# Side-chain replacements in a nanobody against a thioesterase domain

The target was a thioesterase domain-containing protein from a Planctomycetota bacterium, possibly one domain of a longer chain.

Target sequence: MHIDDFSERLVIRLPLTDAAGVIFYGRIFELEQELFERWLELGGMELHEMLSGALTPTPIVHCSADFRLAVRAGDRLMVRISRVEIGKSSYSLEWTFTLDAQVVMSATVKRVGIDVASRNSVTLPEKLRAWITHTQQCVTAK

Starting nanobody sequence: QVQLQESGGGLVQPGGSLRLSCAASGTTLFKGLLGWYRQAPGKERELVASIDKGGTAAYAESVEGRFTISRDNVKNTLYLQMNSLKPEDTAMYYCRDYNTLSWGQGTQVTVSS

In silico complex, binder last:
Amino acid sequence: MHIDDFSERLVIRLPLTDAAGVIFYGRIFELEQELFERWLELGGMELHEMLSGALTPTPIVHCSADFRLAVRAGDRLMVRISRVEIGKSSYSLEWTFTLDAQVVMSATVKRVGIDVASRNSVTLPEKLRAWITHTQQCVTAK
Amino acid sequence: QVQLQESGGGLVQPGGSLRLSCAASGTTLFKGLLGWYRQAPGKERELVASIDKGGTAAYAESVEGRFTISRDNVKNTLYLQMNSLKPEDTAMYYCRDYNTLSWGQGTQVTVSS
Repeated sequence: MHIDDFSERLVIRLPLTDAAGVIFYGRIFELEQELFERWLELGGMELHEMLSGALTPTPIVHCSADFRLAVRAGDRLMVRISRVEIGKSSYSLEWTFTLDAQVVMSATVKRVGIDVASRNSVTLPEKLRAWITHTQQCVTAK
Repeated sequence: QVQLQESGGGLVQPGGSLRLSCAASGTTLFKGLLGWYRQAPGKERELVASIDKGGTAAYAESVEGRFTISRDNVKNTLYLQMNSLKPEDTAMYYCRDYNTLSWGQGTQVTVSS
């Protein structure tokens, strides 16, 4: 993942597509999950810290996607973080996918910090909040 | 228990320059996001600049173009080059390692005519 713009090149492989060779719409969230994990690593965090409880887990509470143009096996896409929102206990990342500089699809995923014992929402841990805020500033400055 | 030590503060005239440094105690390595904060008397501590592990920086609007944050991952040191200093830059400056959530005691920067 390029750190300057949180971008990555990806090629749509045949297993992501349906019988017509177009991406199956649910696959965008599998791609998003991989991107999220790499984005965490860039910030000095790992998914297993959330799974083990060493870092406050932030489960998904909402996701949405837009599909503007067909995406086919063999397409060479660029994906980047295009919008960041942060609240007290929640955050959202929007990922935008382009083919030849034209937007073909996007995904937005909202996550919320949860205390495992109480199952209540909790304030985001400071290192995660700082990373999200830094990401937002970098994205907004462009 | 990581301790951070800031240095390089001092008294300068308006338009002057200073370079601040921050080091972690012992052999603790900076792993992720780092930042410089400042606190003027009677004001809340504010973020001045942040830099990620890859060297991408973000700046407060009040310092952009005048200050440069940098890091040396080999020396494990964080820097702030402050140019074109103004009286409103007078503050105690603190570094922060977001991975350990540590603060130093700070280094004073005073800009006066």

The site centred on a target helix bearing Glu126, Lys127, Ala130, Trp131, His134, Gln137 and Cys138, flanked by the N-terminal stretch from Ile3 to Phe6 and the segment from Leu42 to Met45. Numbering is sequential along each chain and follows no antibody scheme.

In the starting nanobody, Leu33 of CDR1 lay against the middle of this helix. CDR2 supplied Ser50, Asp52, Thr56 and Ala58, while CDR3 supplied Tyr98, Leu101 and Arg96, the last in a salt bridge with the target's Glu126.

All structures and effects came from prediction and scoring of the interface, with nothing measured in a laboratory. Each design was made from and compared with the baseline, the best sequence up to that point.

## Y98F

The predicted effect of Y98F was positive, and it became the baseline. In CDR3, Tyr98 had rested against the target's Lys127 and Ala130. Phe98 kept only the Ala130 contact, while the binder's Thr56 gained a hydrogen bond to the target's Asp4 backbone. A ring without a hydroxyl may have better suited alanine's nonpolar methyl group.

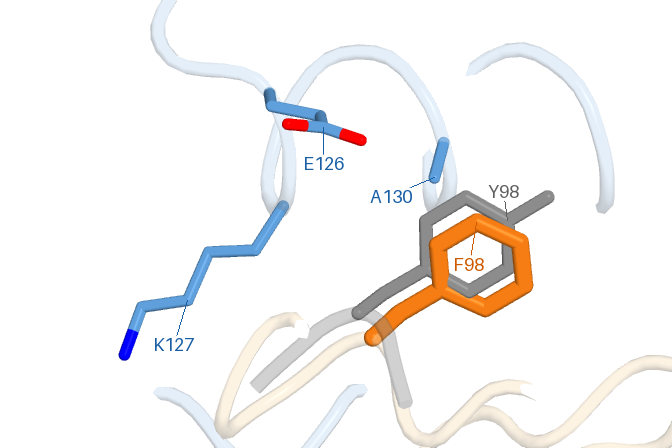
Y98F, with the old side chain in gray, the new one in orange, and target Glu126, Lys127 and Ala130 in blue. These views use one predicted model apiece and draw its polar contacts as dashes; the discussion ignores those that don't recur across predictions.

## L101T

With L101T, the modelled interface deteriorated sharply. Leu101 in CDR3 had leaned on the target's Glu126, but the shorter threonine found no stable partner, probably for lack of reach. The binder's Thr56 also lost its bonds to the target's Ile3 and Asp4 backbone and its packing against Cys138. Leucine stayed.

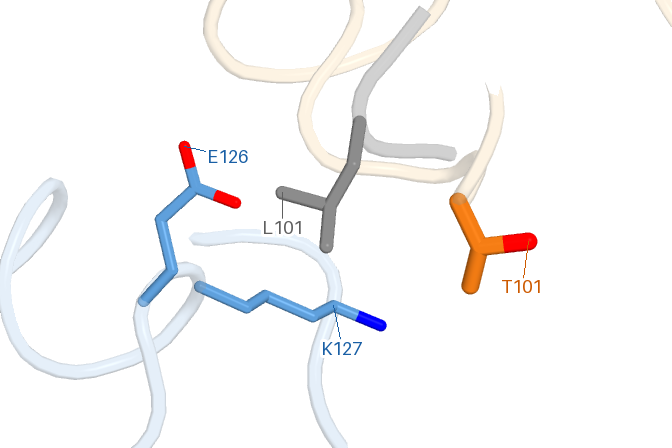
L101T beside target Glu126 and Lys127.

## T56I

T56I was far inferior by the score and was discarded. Thr56 in CDR2 had hydrogen-bonded to the target's backbone at Ile3 and Asp4, touched Asp4 and Cys138, and bonded to His134 through its own backbone. The variant could not be placed confidently, suggesting that this polar niche did not accommodate a larger side chain without a hydroxyl.

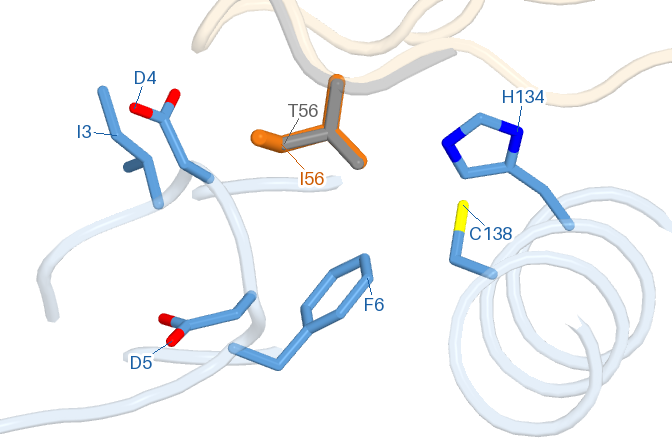
T56I laid onto the baseline pose, near target Ile3, Asp4, His134 and Cys138.

## L33E

L33E was predicted to be strongly deleterious. Leu33 had nestled against the target's Ala130, Trp131 and His134, and with glutamate no reliable pose emerged. Burying a charge against this largely nonpolar patch was the likely cost, and the baseline stood.

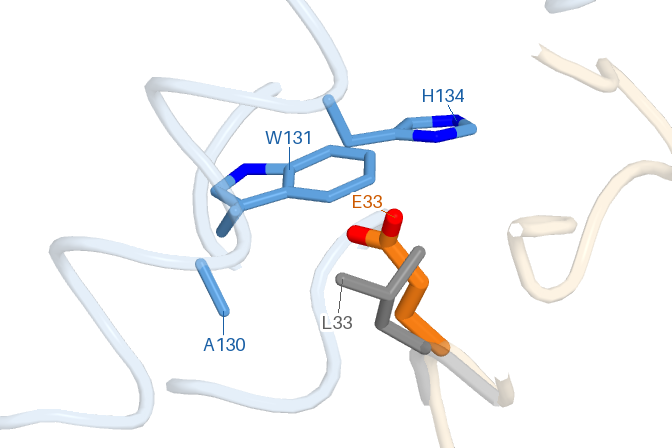
L33E superimposed on the baseline pose, with target Ala130, Trp131 and His134.

## D52N

The modelled interface improved with D52N, which was carried forward. Like the aspartate before it, Asn52 in CDR2 lay against the target's Trp131 and His134 and hydrogen-bonded to the histidine. The difference appeared at the binder's Thr56, which traded its bonds to the target's Ile3 and Asp4 for hydrogen bonding and packing with Asp5. Removing a negative charge near Asp5 may have helped in this setting.

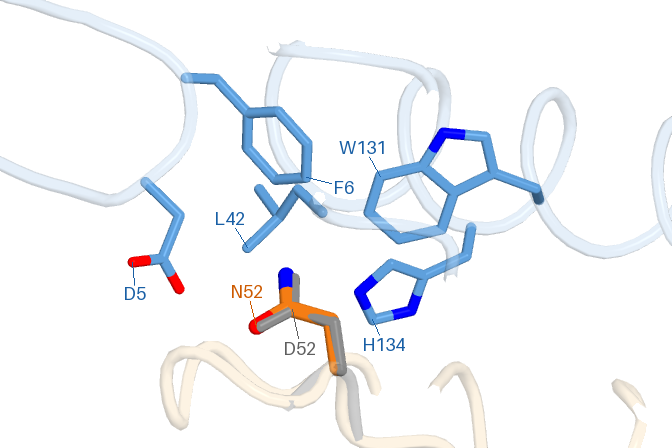
D52N among target Asp5, Trp131 and His134.

## L33E in the Asn52 background

Tried on the new baseline, L33E again had a large negative predicted effect and was dropped. Leucine's contacts with the target's Ala130, Trp131 and His134 gave way to an uncertain placement. Neutralizing binder position 52 had apparently made a carboxylate no more welcome here.

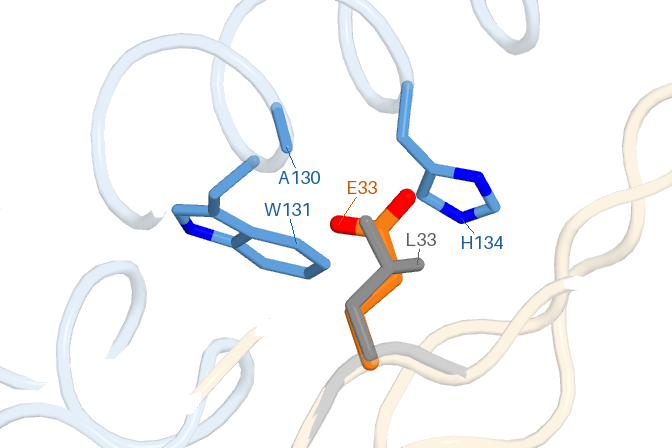
L33E laid onto the Asn52 baseline pose, facing target Ala130, Trp131 and His134.

## S50Q

S50Q made the modelled interface deteriorate severely. Ser50 in CDR2 had formed a hydrogen bond with the target's His134, whereas the glutamine variant had no dependable pose. Glutamine can also form hydrogen bonds, so its length was the more plausible problem. Serine was retained.

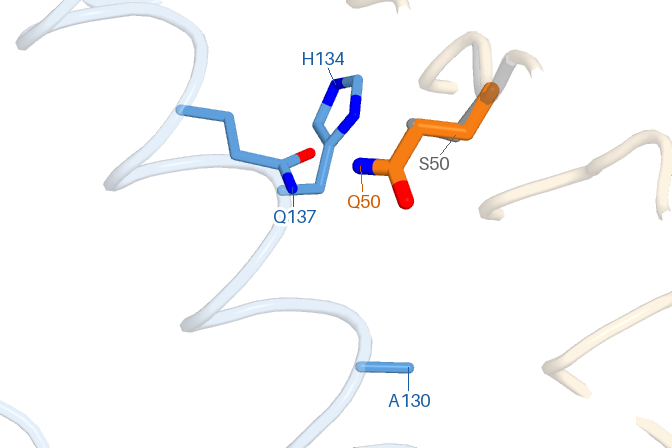
S50Q overlaid on the baseline pose, near target Ala130, His134 and Gln137.

## G55K, T56S and N99L

The design combining G55K, T56S and N99L was superior by the score and became the baseline. In CDR2, Lys55 only grazed the target's Asp5, as glycine had. Ser56 preserved threonine's hydrogen bonds with the target's Asp5 and His134 but gave up packing against Phe6 and Cys138, and the binder's Asn52 lost its bond to His134.

In CDR3, Asn99 had scarcely reached the target's Gly43, Gly44 and Lys127, whereas Leu99 settled against Gly44. Glycine leaves its backbone exposed for a nonpolar side chain to cover, which may have helped, although the gain could not be assigned to any single replacement.

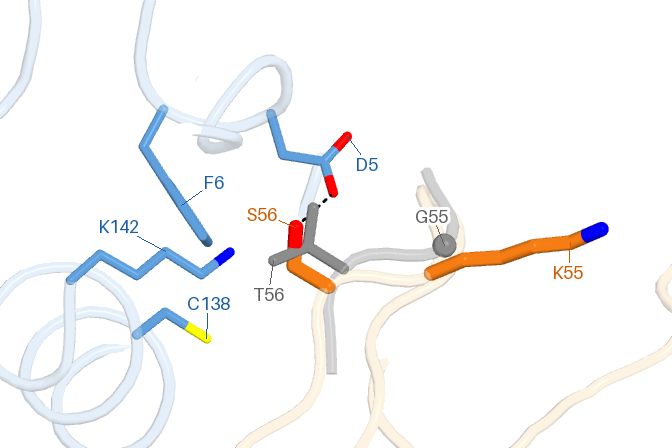
T56S and G55K with target Asp5, Phe6 and Cys138.

## N52D, K55D and S56L

Together, N52D, K55D and S56L were predicted to be highly deleterious, and none was kept. All three CDR2 positions had adjoined the target's Asp5, with Asn52 and Ser56 hydrogen-bonded to it. The variant yielded no trustworthy pose. Repulsion between carboxylates and loss of the small hydroxyl side chain were both possible causes.

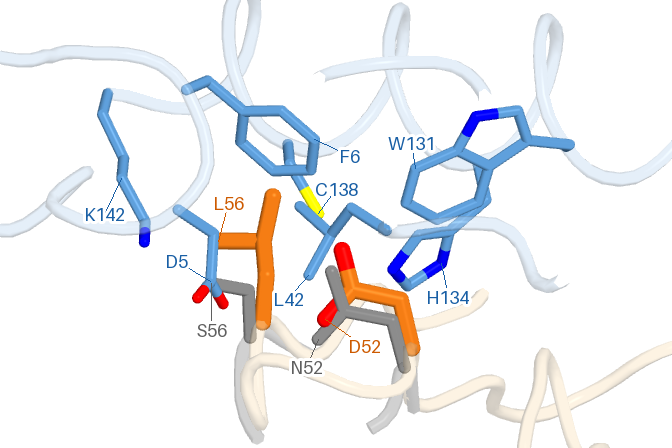
N52D and S56L laid onto the baseline pose, near target Asp5, Trp131 and His134.

## S56V, F98Y and L99A

The predicted effect of S56V, F98Y and L99A was strongly negative, leaving the baseline unchanged. Val56 lost serine's bonds to the target's Asp5 and His134 and lay against Asp4 instead. Tyr98 still met the target's Ala130, but Ala99 left Gly44 and merely brushed Lys127.

The nanobody shifted, bringing its Asn52 and Lys53 against the target's Ile3 and moving the Asn52 hydrogen bond from Asp5 to His134. Simultaneous losses in CDR2 and CDR3 may have allowed this movement.

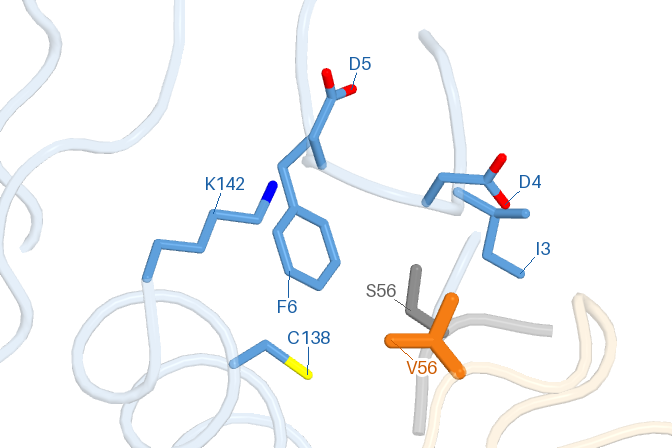
S56V beside target Ile3, Asp4 and Asp5.

## G54S, A57V and F98Y

A design carrying G54S, A57V and F98Y was much inferior by the score and was set aside. In CDR2, Ser54 hydrogen-bonded to the target's Asp5, which glycine had only skimmed, and Val57 remained marginal to His134 and Cys138. Tyr98 kept the contact with target Ala130.

The binder's Asn52 gained a bond to the target's Leu42 backbone but stopped packing against His134, while Ser56 gained a bond to that histidine and lost its backbone bond to Asp5. The added hydrogen bonds evidently did not compensate, and no single cause was isolated.

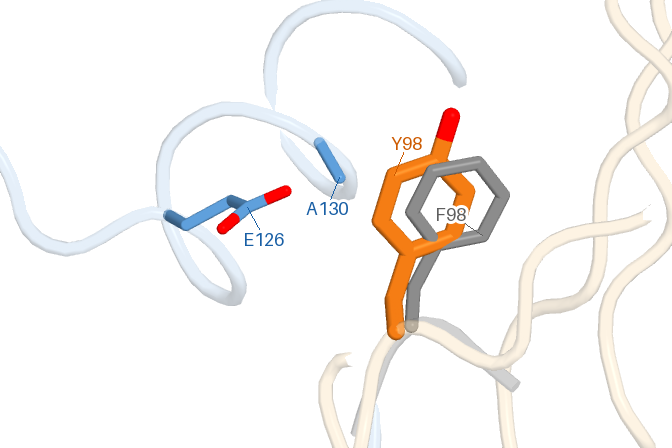
F98Y near target Glu126 and Ala130.

## G54A, A58L and L99M

With G54A, A58L and L99M, the modelled interface deteriorated greatly, so the baseline held. Gly54 had lain at the fringe of the target's Asp5 and Leu42, Ala58 against its Gln137, and Leu99 against its Gly44. No convincing pose was found afterwards. Crowding by Leu58 was one possibility, inseparable from the other changes.

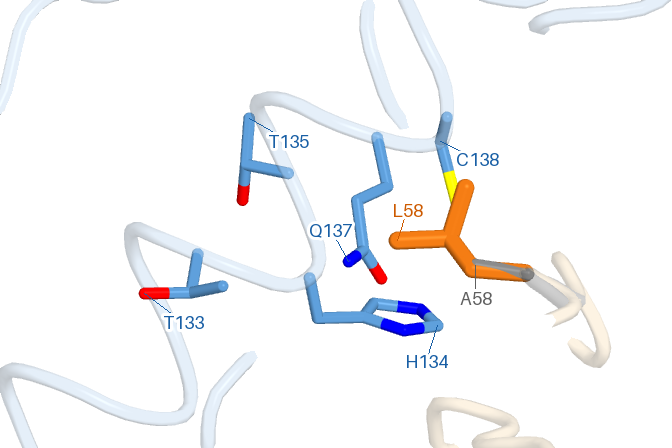
A58L superimposed on the baseline pose, near target His134, Gln137 and Cys138.

## S56G

S56G was predicted to be deleterious and was not adopted. Gly56 retained the backbone hydrogen bond to the target's His134 but lost serine's interactions with Asp5, and the binder's Asn52 switched its bond from Asp5 to His134. This isolated change suggested that the serine side chain helped to hold the target's N-terminal loop.

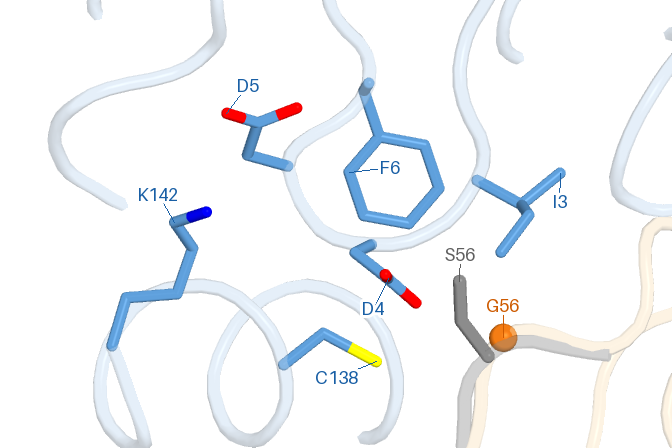
S56G with target Asp4, Asp5, Phe6 and Cys138.

## L33M, I51N and L99I

The combination of L33M, I51N and L99I had a large negative predicted effect and was rejected. Met33 covered the same target residues as leucine, and position 51 in CDR2 still hardly reached the target's His134. The β-branched Ile99 made only glancing contact with target Gly44 and Lys127.

CDR2 also rearranged. Its Asn52 and Lys53 bonded to the target's Leu42 backbone and its Ser50 pressed against His134, while Asn52 released Asp5 and Ser56 lost its backbone bonds to Asp5 and His134. Any of the replacements could have contributed.

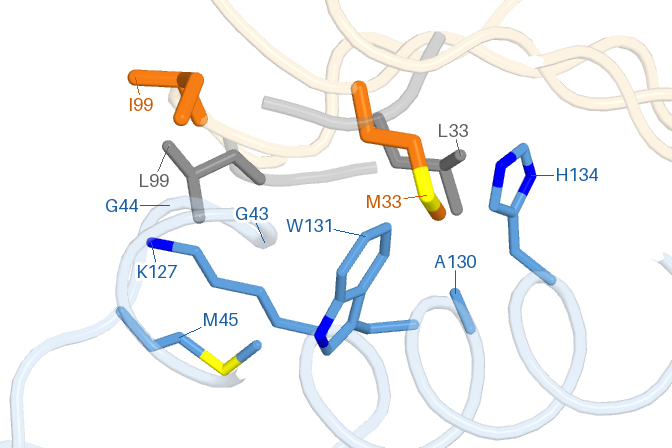
L33M and L99I with target Gly44, Lys127, Ala130, Trp131 and His134.

## K31P

K31P was inferior by the score, and lysine remained. Both residues at this CDR1 position made only faint contact with the target's Gly44, so the contacts did not explain the result. Proline may have constrained the loop unfavorably.

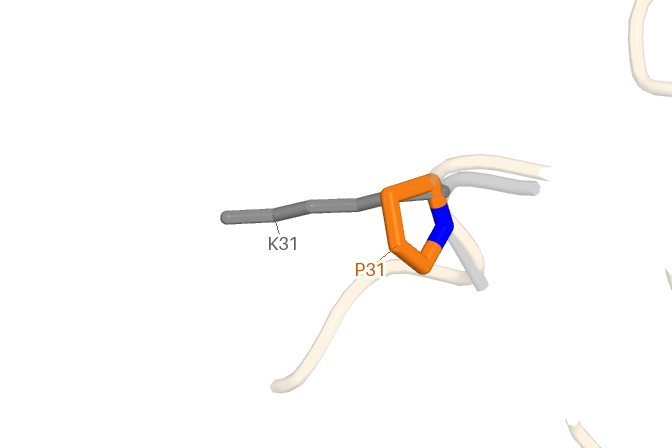
K31P, with no target residue close enough to be drawn.

## L101Y

L101Y was predicted to be essentially neutral, and the baseline kept leucine. Tyr101 preserved the packing against the target's Glu126, extended it to Lys127 and hydrogen-bonded to that lysine's backbone. The position appeared to have room for a large side chain, although the extra contacts brought no clear advantage.

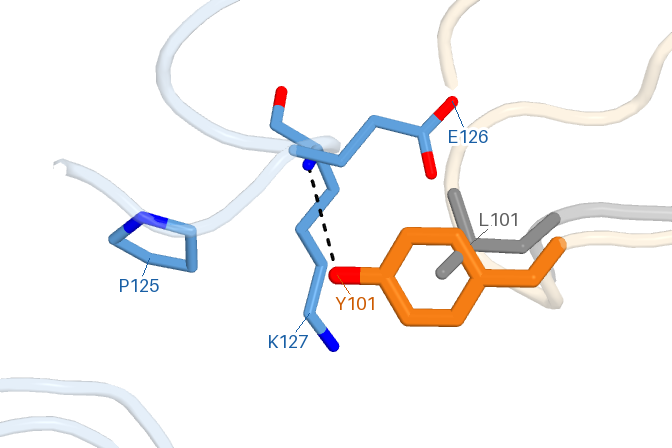
L101Y beside target Pro125, Glu126 and Lys127.

## L33M

On its own, L33M caused the modelled interface to deteriorate steeply and was not retained. Leucine had fitted against the target's Ala130, Trp131 and His134, but the methionine variant could not be positioned with confidence. Since both side chains are nonpolar, leucine's compact, branched shape probably mattered as well.

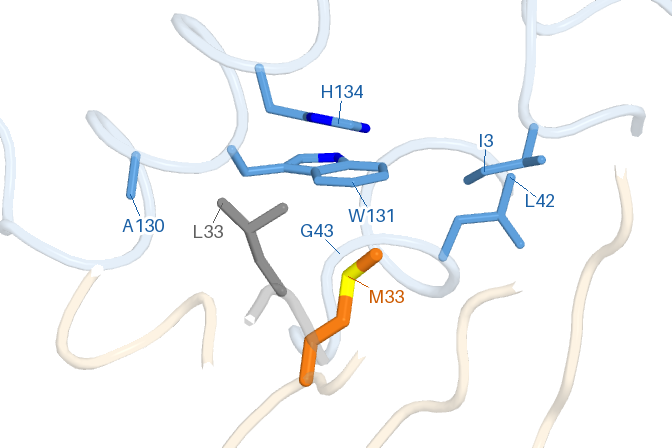
L33M near target Ala130, Trp131 and His134.

## N52D

The reversion N52D was about level with the baseline by the score, so asparagine stayed. Asp52 still lay against the target's Trp131 and His134, but hydrogen-bonded to His134 in place of Asp5. The earlier advantage of asparagine therefore seemed to depend on context, as binder positions 55, 56 and 99 had since changed.

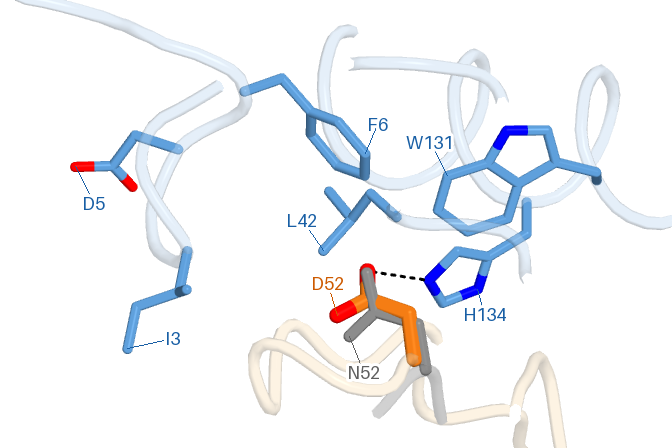
N52D among target Asp5, Trp131 and His134.

## The final design: D52N, G55K, T56S, Y98F and N99L

The best design carried D52N, G55K, T56S, Y98F and N99L. It was far superior to the starting nanobody by the score, and its interface was predicted with confidence.

Final sequence: QVQLQESGGGLVQPGGSLRLSCAASGTTLFKGLLGWYRQAPGKERELVASINKGKSAAYAESVEGRFTISRDNVKNTLYLQMNSLKPEDTAMYYCRDFLTLSWGQGTQVTVSS

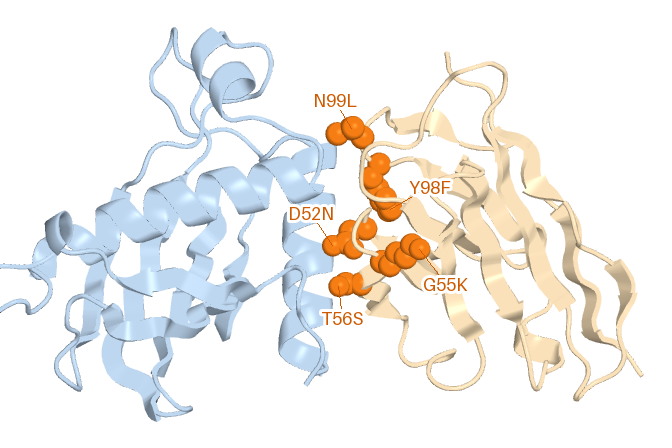
The whole final complex, with the target in pale blue, the binder in pale orange and the replaced side chains as orange spheres.

## What the predictions favored

Along the target helix, the predictions favored leucine at binder position 33, against Ala130, Trp131 and His134, and phenylalanine at 98, against Ala130. The target's Glu126 was met by Arg96 and a large side chain at 101, either leucine or tyrosine. The binder's Leu99 covered target Gly44 and its Ala58 met Gln137, although neither was varied alone, and Arg96 was never varied.

Around the target's Asp5 and His134, they favored compact polar residues in CDR2: serine at 50, asparagine or, in the final background, aspartate at 52, and serine or threonine at 56. They disfavored glutamate or methionine at 33, glutamine at 50, threonine at 101, proline at 31, and glycine or a bulky nonpolar side chain at 56.